The target is the HTH crp-type domain-containing protein from Commensalibacter communis, possibly a single domain of it.

Target sequence (residues cited without a prefix): MTKIENNGQIVKKEVFKVIVCNTKKIIEDEFDILSEYSQEVLCILLTIKKNLRKDCNEEIQISFEELCHYSDEDFISVTLLSLSDVRKSAQQLEAKGYLIRDKDGFLMLAQRDV

Starting antibody Fv (heavy chain H: and light chain L:, each numbered sequentially): VH: QVQLQQSGAELVKPGASVKLSCKASGYTSTMYRMYWVKQRPGQGLEWIGEINEYLNEINFNEKFKSKATLTVDKSSSTAYMQLSSLTSEDSAVYYCTRSYPMSYWGQGTLVTVSA VL: DIQMTQSPASLSVSVGETVTITCRASENVEDYVAWYQQKQGKSPQLLVYAADILNDGVPSRFSGSGSGTQYSLKINSLQSEDFGSYYCQHSFYGTITFGGGTKLEIK

Folding the sequences together gives this model.
Amino acid sequence: MTKIENNGQIVKKEVFKVIVCNTKKIIEDEFDILSEYSQEVLCILLTIKKNLRKDCNEEIQISFEELCHYSDEDFISVTLLSLSDVRKSAQQLEAKGYLIRDKDGFLMLAQRDV
Amino acid sequence: QVQLQQSGAELVKPGASVKLSCKASGYTSTMYRMYWVKQRPGQGLEWIGEINEYLNEINFNEKFKSKATLTVDKSSSTAYMQLSSLTSEDSAVYYCTRSYPMSYWGQGTLVTVSA
Amino acid sequence: DIQMTQSPASLSVSVGETVTITCRASENVEDYVAWYQQKQGKSPQLLVYAADILNDGVPSRFSGSGSGTQYSLKINSLQSEDFGSYYCQHSFYGTITFGGGTKLEIK
């Protein structure tokens, strides 16, 4: 995926990075206060994580734009996501602690010590 | 409930250094980012830099890269900012703030640089 | 560097009026915009993020809007507790810049 640069500065990277590691447990009360778009984005990321092969230490990068068109045999999106919806959802998910931004600018599902 | 408690006001001479502290209580997972913000009397807000405590990463506003040093003591949940080679331009209130976006703010620390 | 040009610099209005404060970014900031309120003698408080998402506990008379290079904060039915300074902010990747501020005074 892509790293976006502007005038010698690194612009906000619009790419999710999904890895096998621990994720924040979803609590129903916290999930329900997310917008429907944020709920959809979070569910897509969790579906991608569920499908990763643990024995290969798999990592998948998916851009905001690619996420707008995501489909999976076990998950069919019924919510149409625009790029703007994903941008705002990613910010809400970070504000609520579901996502963190790493040093390379990727957004990742937050990890938990288990 | 989350609270950020900053150290008390400082009166210092030009050329000196000062180390400001910001202690967090009521920590949540959203607080992995810590920011420092400068506000001169009667002026606007200016971002100094940030620490990403999850990844142990520090980013500066280039303007402050040689002025400020940011550190964290995780065992005490306390962040520090040291300001060096102080001048009158460094007289300001300094805020610590946490989370994305800047959702939690300390009460501010007044630094006065006076001969 | 991305500049945030905020206007007006100050505004004197009466309780009950509707106020709009604007910020122009020198480049497209892709809705990575937040708005803060600072009451006299107090720390700033987050009002809006992601251009139009209201922070928890903020009264619904506040709203954010805009896209690209132009963003606005609107306050409907101004209350006496709303006086103070307001700042926009972009948080585009790797940098954070605040607007110059708007001082909102009660007439």
């Amino acid at each position: 995926m892509t790293k976006i640069e502007n005038n010698g500065q690194i612009v906000k990277k619009e790419v999710f990075k999904v890895i096998v590691c621990n994720t924040k447990k979803i609590i129903e009360d916290e999930f329900d206060i997310l917008s429907e778009y944020s709920q959809e984005v979070l569910c897509i990321l969790l579906t991608i994580k569920k499908n990763l092969r643990k024995d290969c230490n798999e990592e998948i990068q998916i851009s905001f734009e690619e996420l707008c068109h995501y489909s999976d045999e076990d998950f069919i999106s019924v919510t149409l996501l625009s790029l703007s919806d994903v941008r705002k959802s990613a910010q809400q998910l970070e504000a609520k602690g579901y996502l963190i931004r790493d040093k390379d600018g990727f957004l990742m599902l937050a990890q938990r010590d288990v | 409930q989350v609270q950020l408690q900053q150290s008390g006001a400082e009166l210092v001479k030009p050329g000196a250094s000062v180390k400001l502290s910001c202690k967090a209580s009521g920590y949540t997972s959203t607080m992995y980012r810590m920011y420092w913000v400068k506000q001169r009397p009667g002026q606007g807000l200016e971002w100094i830099g940030e620490i990403n405590e999850y990844l142990n990463e520090i980013n500066f506003n280039e303007k402050f890269k040689s002025k400020a040093t940011l550190t964290v003591d995780k065992s005490s949940s306390t962040a520090y900012m040291q300001l060096s080679s102080l001048t009158s331009e460094d007289s300001a209130v300094y805020y610590c703030t946490r989370s994305y976006p800047m959702s939690y703010w300390g009460q501010g620390t007044l630094v006065t640089v006076s001969a | 560097d991305i500049q945030m040009t905020q206007s007006p610099a100050s505004l004197s209005v009466s309780v009950g009026e509707t106020v709009t404060i604007t910020c122009r970014a020198s480049e497209n900031v892709e809705d990575y915009v937040a708005w803060y309120q600072q009451k006299q003698g107090k720390s700033p408080q987050l009002l809006v993020y992601a251009a139009d998402i209201l922070n928890d506990g903020v009264p619904s008379r506040f709203s954010g809007s805009g896209s690209g290079t132009q963003y606005s904060l609107k306050i409907n039915s101004l209350q006496s507790e709303d006086f103070g300074s307001y700042y926009c902010q972009h948080s585009f990747y790797g940098t954070i810049t605040f607007g110059g501020g708007t001082k909102l005074e009660i007439k």

All structures and binding outcomes here are computed predictions, and none has been tested by experiment.

Round 1 makes two substitutions in the starting design, the first template: H:p.Leu55Ile and L:p.Tyr32Ser. H:Leu55 packs against the target's Asp102 and Lys103, while L:Tyr32 lies against Lys12 and Gln91 and hydrogen-bonds to Glu14. The pair is expected to reduce affinity greatly and is dropped. No reliable complex emerges. Serine is probably too short to replace the ring, though isoleucine's branching may also matter.

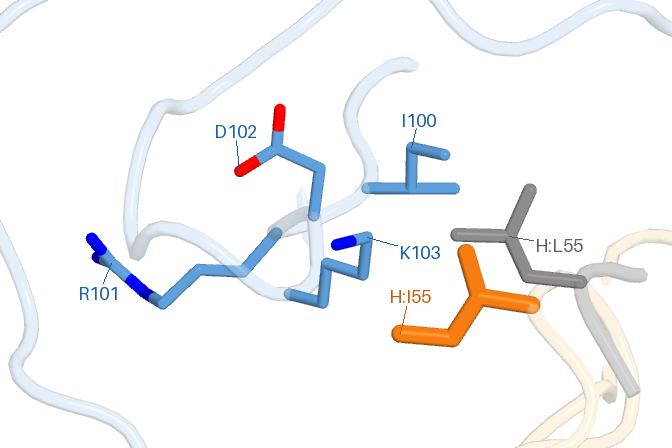
H:p.Leu55Ile beside Ile100, Arg101, Asp102 and Lys103, with the old side chain gray, the new one orange and target residues blue. In every panel, a dashed line is a polar contact in that particular model; the discussion ignores those that don't recur across predictions.

Round 2 combines H:p.Leu55Asp with L:p.Ala50Glu. The leucine rests on Asp102 and Lys103, the alanine on Lys88 and Gln91. Expected affinity falls sharply, so the template stays. The model cannot place this variant with confidence. Aspartate may repel Asp102, and glutamate may be too large for the alanine's space.

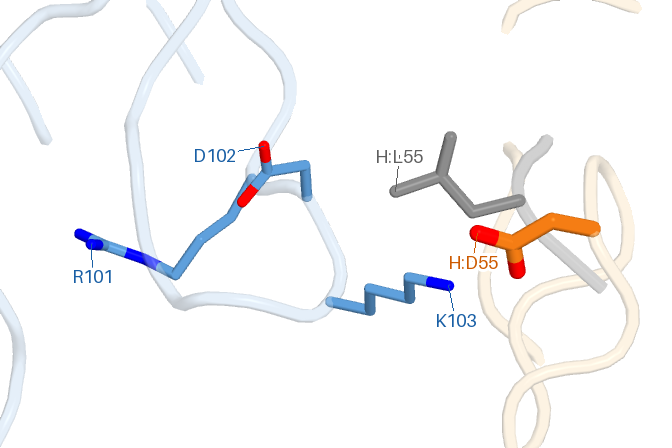
H:p.Leu55Asp overlaid on the template's pose, near Arg101, Asp102 and Lys103.

Round 3 tries H:p.Tyr100Ile and L:p.Tyr32Leu. H:Tyr100, in CDR-H3, hydrogen-bonds to Gln91 and packs against it and Glu94; L:Tyr32 touches Lys12, Glu14 and Gln91. A large reduction in affinity is expected, and neither is kept. The binding mode is unresolved. Aliphatic side chains offer neither a flat ring nor a hydroxyl, which this polar patch may need.

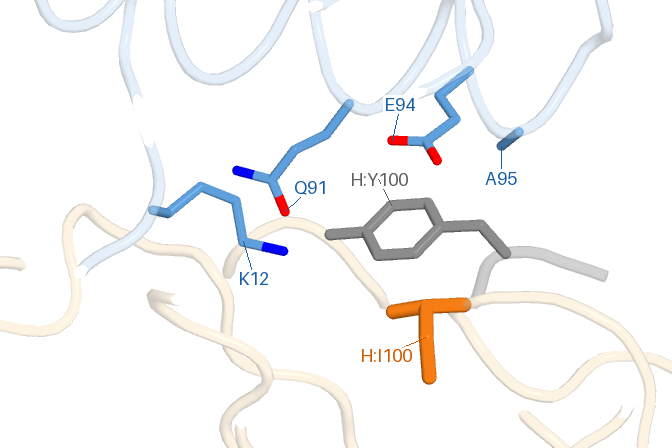
H:p.Tyr100Ile overlaid on the template's pose, with Lys12, Gln91, Glu94 and Ala95.

Round 4 introduces H:p.Arg33Tyr and L:p.Tyr93Gly. H:Arg33 forms a salt bridge with Glu94 but sits close to the like-charged Arg101, and L:Tyr93 only grazes Val11. Together they are expected to enhance affinity, and the variant becomes the template. The pose shifts: H:Tyr33 packs against Glu94 and Ile100 and takes over H:Tyr32's hydrogen bonds to Glu94 and the Arg101 backbone. L:Gly93 makes a backbone-to-backbone hydrogen bond with Lys12. Relief of charge repulsion and a closer approach by CDR-L3 could both contribute.

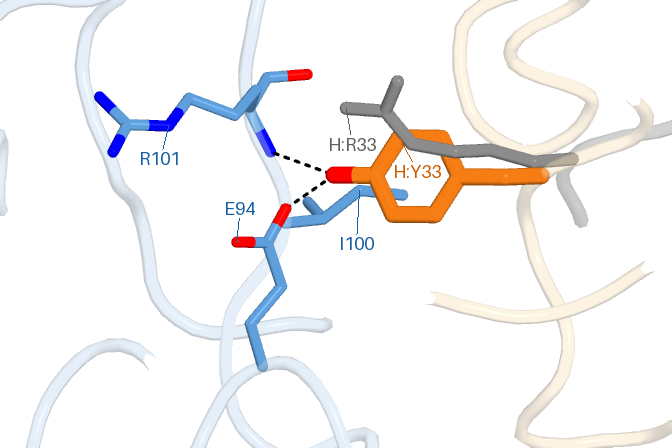
H:p.Arg33Tyr with Glu94, Ile100 and Arg101.

Round 5 alters CDR-L3 with L:p.Ser91Thr and L:p.Gly93Glu, where both template residues hydrogen-bond to Lys12 through their backbones. Affinity is expected to stay about the same, and the template is retained. L:Thr91 keeps its bond, whereas L:Glu93 merely brushes Ile10, Val11 and Lys12. The glycine's bond therefore seems dispensable here.

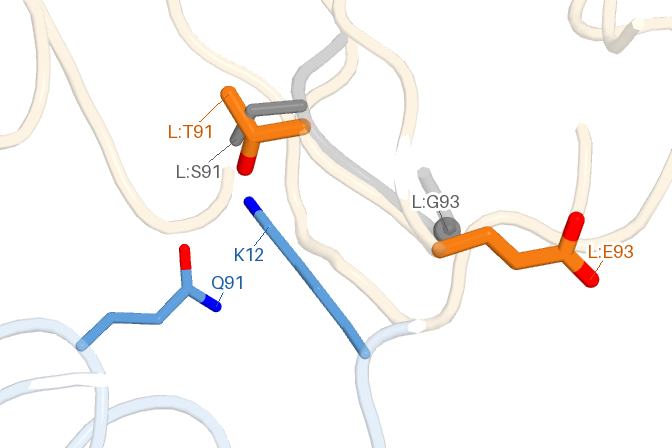
L:p.Gly93Glu and L:p.Ser91Thr near Lys12 and Gln91.

Round 6 pairs L:p.Tyr32Asp with L:p.Asp52Tyr. L:Tyr32 now packs against Gln91, and L:Asp52 lies against Lys88 in a salt bridge. These substitutions are expected to reduce affinity severely and are discarded. No trustworthy pose is found. Losing the ring, losing the salt bridge or placing an acid near Glu14 could each be responsible.

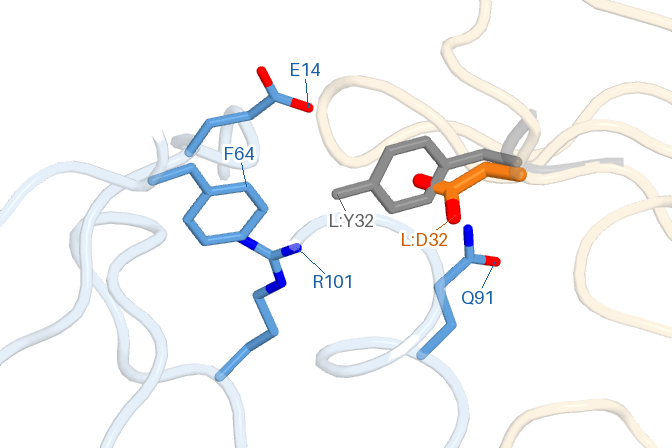
L:p.Tyr32Asp overlaid on the template's pose, among Glu14, Phe64, Gln91 and Arg101.

Round 7 tests H:p.Tyr33Lys and H:p.Tyr54Val. H:Tyr33 contacts Glu94, Ile100 and Arg101; H:Tyr54 packs against Ile100, Ala110 and Gln111 and hydrogen-bonds to the Gln111 backbone. Little change in affinity is expected, so the template stands. The lysine finds no stable partner, and the valine retains only Ile100. H:Tyr32 regains its hydrogen bond to Glu94, which may compensate.

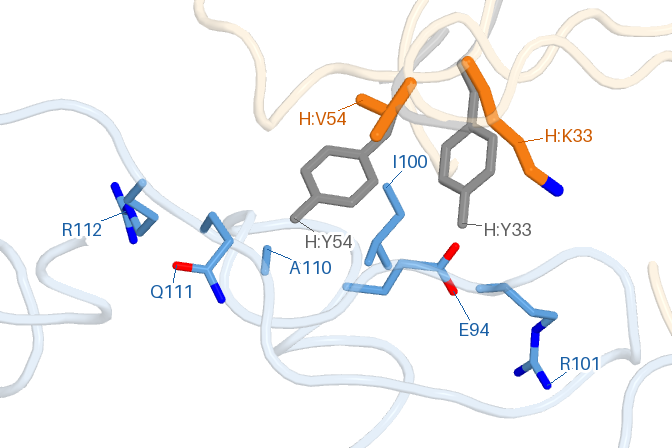
H:p.Tyr54Val and H:p.Tyr33Lys with Glu94, Ile100, Arg101, Ala110 and Gln111.

Round 8 brings in L:p.Tyr32Phe and L:p.Tyr49Arg. L:Tyr32 rests on Gln91, and the framework residue L:Tyr49 on Ala95. The expected result is a steep drop in affinity, and both are set aside. The complex cannot be modelled reliably. The missing hydroxyl may matter, or arginine may sit poorly against a helix bearing Lys88 and Lys96.

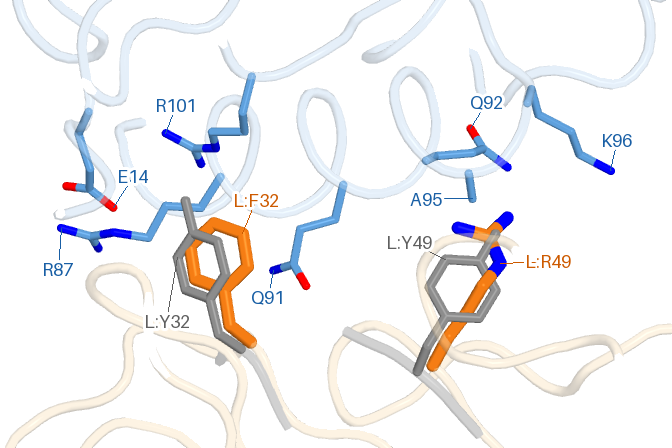
L:p.Tyr49Arg and L:p.Tyr32Phe overlaid on the template's pose, near Glu14, Gln91, Gln92, Ala95 and Lys96.

Round 9 applies H:p.Asn59Asp and L:p.Asp31Leu. H:Asn59 packs against Ile10 and hydrogen-bonds to its backbone. L:Asp31 has a salt bridge to Lys88 and bonds to Gln91 through its own backbone. The combination is expected to enhance affinity and is carried forward as the template. H:Asp59 keeps the Ile10 contacts and adds Gln9. L:Leu31 preserves the Gln91 bond and packs against Ser84 and Lys88, while neighbouring L:Tyr32 regains its bond to Glu14. Covering the lysine's hydrocarbon stem may be worth more than a second salt bridge alongside that of L:Asp52.

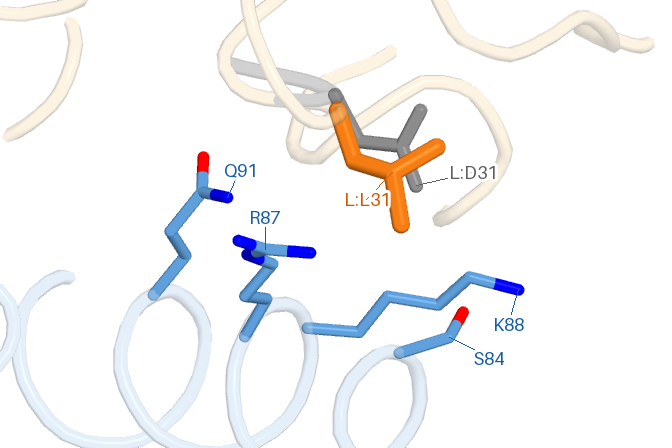
L:p.Asp31Leu with Ser84, Arg87, Lys88 and Gln91.

Round 10 makes H:p.Ser99Arg and L:p.Ala50Val. H:Ser99 scarcely reaches Ala95, and L:Ala50 sits against Lys88 and Gln91. Affinity is expected to fall greatly, leaving the template in place. The arginine hydrogen-bonds to the Ala95 backbone and the valine keeps both of alanine's partners, but L:Tyr32, L:Tyr49 and L:Ile53 lose packing on Glu14, Gln92 and Lys88, respectively. Extra bulk at either site may push the light chain off the helix.

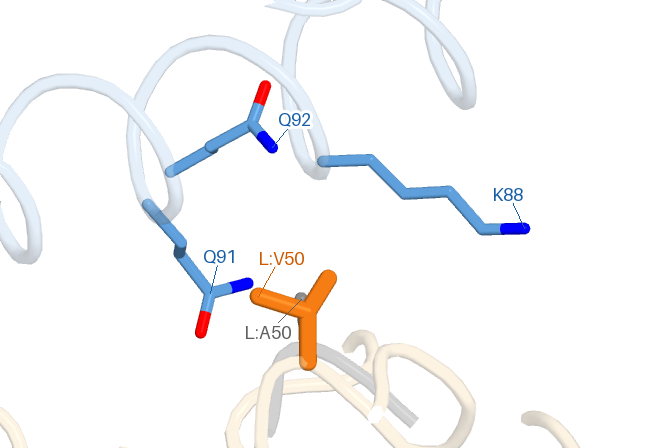
L:p.Ala50Val beside Lys88, Gln91 and Gln92.

Round 11 joins L:p.Leu31Pro to L:p.Gly94Ser. L:Leu31 covers Ser84 and Lys88 and has a backbone bond to Gln91; L:Gly94 has one to Gln9. This variant is expected to reduce affinity and is not adopted. Both bonds disappear, as does the salt bridge from L:Glu30 to Arg87. Proline packs against Arg87 and Lys88, while serine only skims Ile10. Proline's rigid ring and lack of an amide hydrogen may disturb CDR-L1.

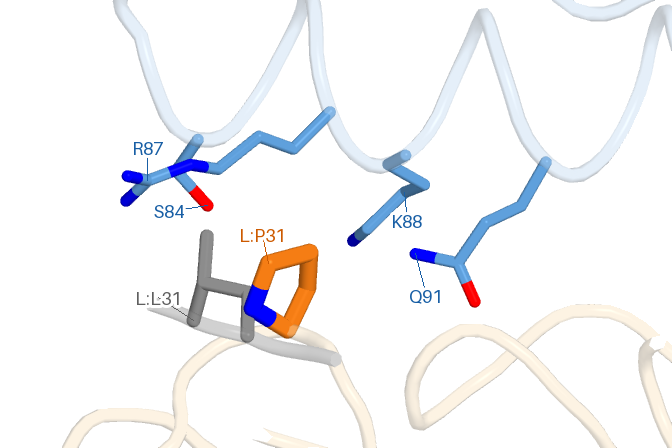
L:p.Leu31Pro with Ser84, Arg87, Lys88 and Gln91.

Round 12 examines H:p.Thr30Leu and H:p.Tyr100Ser. H:Thr30 packs against Ile27, and H:Tyr100 spans Gln91, Glu94 and Ala95, hydrogen-bonding to Gln91. A major loss of affinity is expected, and the template holds. The antibody adopts a different pose, with the leucine barely reaching Ile100 and the serine barely reaching Glu94. Removing the tyrosine plausibly takes away an anchor.

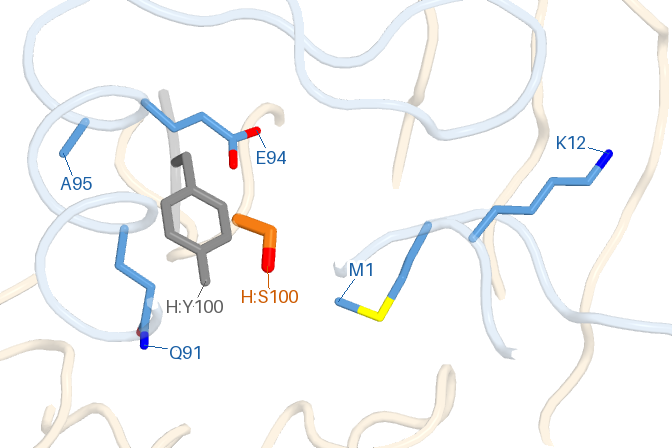
H:p.Tyr100Ser with Met1, Lys12, Gln91, Glu94 and Ala95.

Round 13 changes adjacent residues through H:p.Ser99Tyr and H:p.Tyr100Phe. The serine lightly touches Ala95, and the tyrosine engages Gln91, Glu94 and Ala95. The two are expected to reduce affinity and are left behind. H:Tyr99 makes no lasting contact, while H:Phe100 packs only against Glu94. The lost hydrogen bond to Gln91 suggests that the hydroxyl counts, although bulk at H:99 could also interfere.

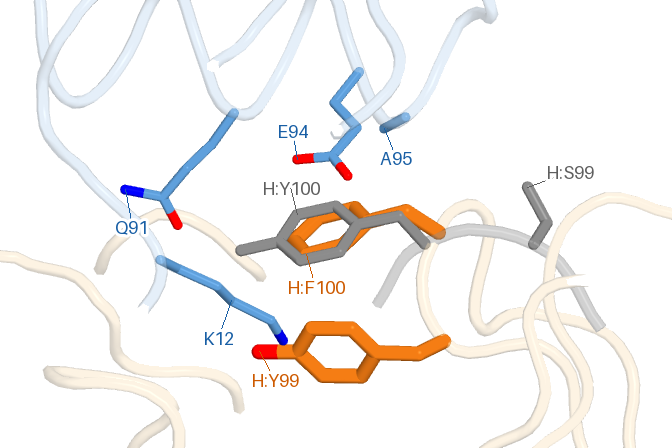
H:p.Tyr100Phe and H:p.Ser99Tyr near Lys12, Gln91, Glu94 and Ala95.

Round 14 uses H:p.Tyr33Ile and L:p.Leu31Phe. H:Tyr33 bridges Glu94, Ile100 and the Arg101 backbone, and L:Leu31 meets Ser84, Lys88 and Gln91. Lower affinity is expected, so the template continues. Phenylalanine reproduces the leucine's contacts, but isoleucine has no steady partner, and H:Asn52 loses its bond to the Arg101 backbone. The cost may lie on the heavy chain, where H:Tyr32 does not pick up Glu94 as it does in round 7.

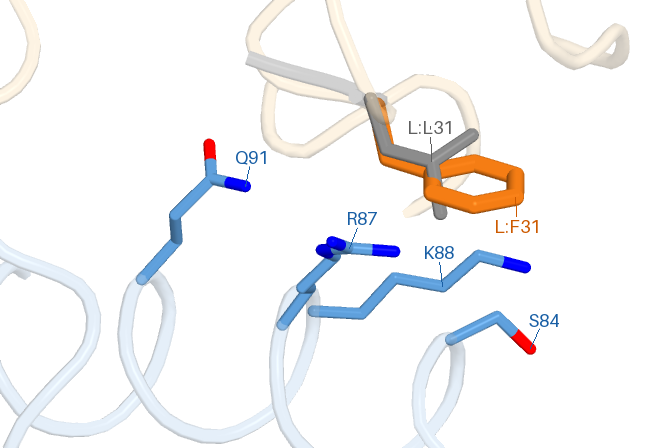
L:p.Leu31Phe beside Ser84, Arg87, Lys88 and Gln91.

Round 15 places H:p.Tyr54Val and H:p.Asn56Asp in CDR-H2. H:Tyr54 packs against Ile100 and bonds to the Gln111 backbone; H:Asn56 packs against Ile4 and pairs backbones with Glu5. Expected affinity is essentially unchanged, and neither is taken up. Both hydrogen bonds go, but the packing on Ile100 and Ile4 survives and appears to be enough.

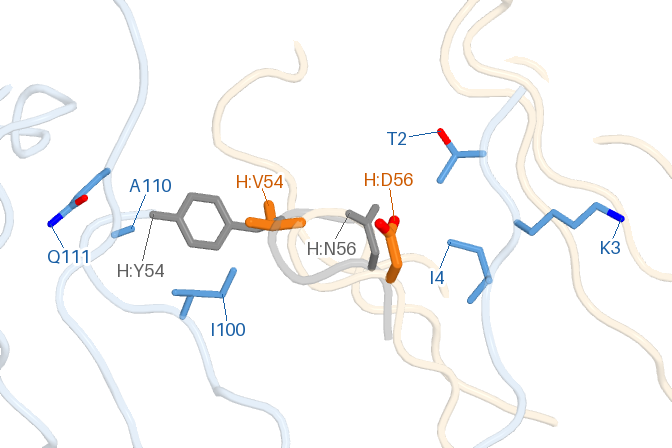
H:p.Asn56Asp and H:p.Tyr54Val with Ile4, Ile100, Ala110 and Gln111.

Round 16 couples H:p.Tyr32Leu with the reversion H:p.Asp59Asn. H:Tyr32 lies against Gly97, Ile100 and Ala110 and bonds to the Gly97 backbone, while H:Asp59 contacts Gln9 and Ile10. No appreciable shift in affinity is expected, and the template remains. Leucine keeps just Ile100, and asparagine keeps both the packing and the bond at Ile10. This hints that L:Leu31 matters more in round 9, though it is never tested alone.

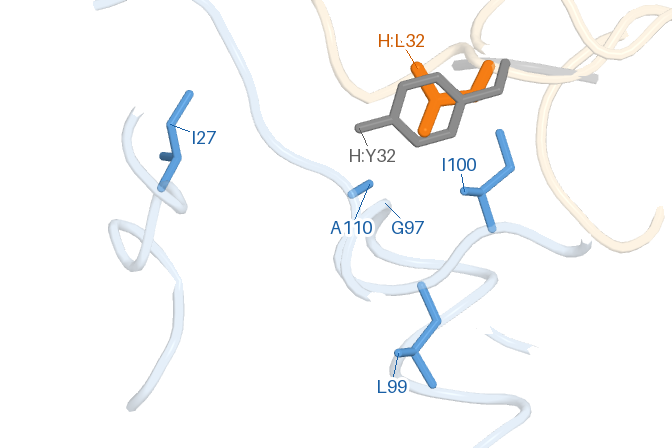
H:p.Tyr32Leu among Ile27, Gly97, Leu99, Ile100 and Ala110.

Round 17 tries H:p.Tyr54His and L:p.Leu31Lys. The tyrosine contacts Ile100 and Gln111, and the leucine Ser84, Lys88 and Gln91. They are expected to reduce affinity substantially and are rejected. Histidine keeps only Ile100, much as the tolerated valine does. L:Lys31 hydrogen-bonds to Ser84 but brings a positive charge against Lys88 and loses the Gln91 bond; both CDR-L3 bonds to Lys12 also vanish. Charge repulsion is the likelier cause.

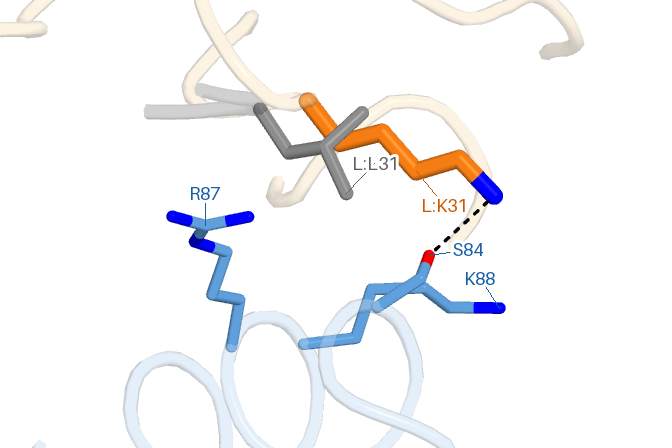
L:p.Leu31Lys with Ser84, Arg87 and Lys88.

Round 18 combines H:p.Tyr33Gly and L:p.Tyr49Pro. H:Tyr33 engages Glu94, Ile100 and Arg101, and L:Tyr49 packs against Gln92 and Ala95. Affinity is expected to drop heavily, and the template is kept. No dependable pose results. Glycine probably leaves a gap, and proline may distort the framework strand leading into CDR-L2.

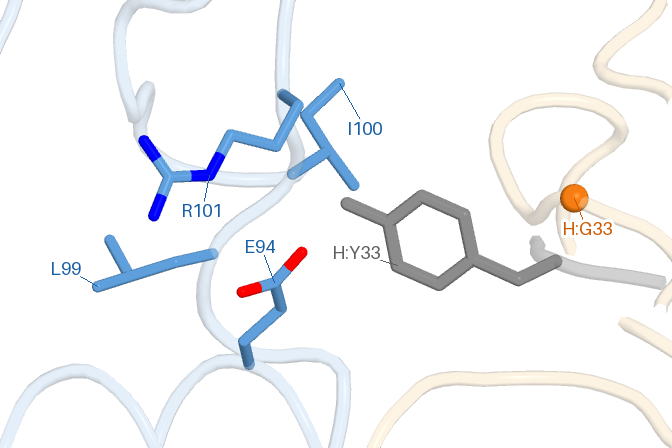
H:p.Tyr33Gly overlaid on the template's pose, near Glu94, Leu99, Ile100 and Arg101.

The best design overall is the round 9 template, carrying H:p.Arg33Tyr, H:p.Asn59Asp, L:p.Asp31Leu and L:p.Tyr93Gly. Its interface is predicted with confidence, and it is expected to enhance affinity greatly over the starting design.

Final sequence: VH: QVQLQQSGAELVKPGASVKLSCKASGYTSTMYYMYWVKQRPGQGLEWIGEINEYLNEIDFNEKFKSKATLTVDKSSSTAYMQLSSLTSEDSAVYYCTRSYPMSYWGQGTLVTVSA VL: DIQMTQSPASLSVSVGETVTITCRASENVELYVAWYQQKQGKSPQLLVYAADILNDGVPSRFSGSGSGTQYSLKINSLQSEDFGSYYCQHSFGGTITFGGGTKLEIK

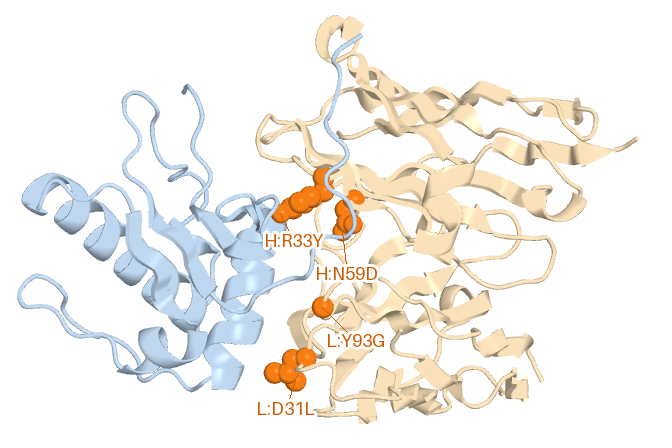
The whole final complex, with the target pale blue, the antibody pale orange and side chains that differ from the start as orange spheres.

The predictions favor a binder that grips the target's helix from Ser84 to Lys96, with tyrosines around Gln91, Glu94 and Ala95. Every variant that replaces H:Tyr100, L:Tyr32 or L:Tyr49 fares worse, though always with a second substitution present. Tyrosine at H:33 links Glu94 to the Ile100–Arg101 strand, and its loss is tolerated only when H:Tyr32 takes up Glu94. Around Arg87 and Lys88, the favored arrangement is a hydrophobic residue at L:31, a small one at L:50 and acids at L:30 and L:52.

The target's N-terminal loop is held by packing on Ile4 and Ile10 and by backbone hydrogen bonds, with some freedom of side chain at H:56, H:59, L:91 and L:93. At H:32 and H:54, a smaller hydrophobic residue that still reaches Ile100 appears sufficient. The predictions argue against positive charge beside Lys88, proline at L:31 or L:49, added bulk at L:50 or H:99, and replacing H:Leu55 next to Asp102.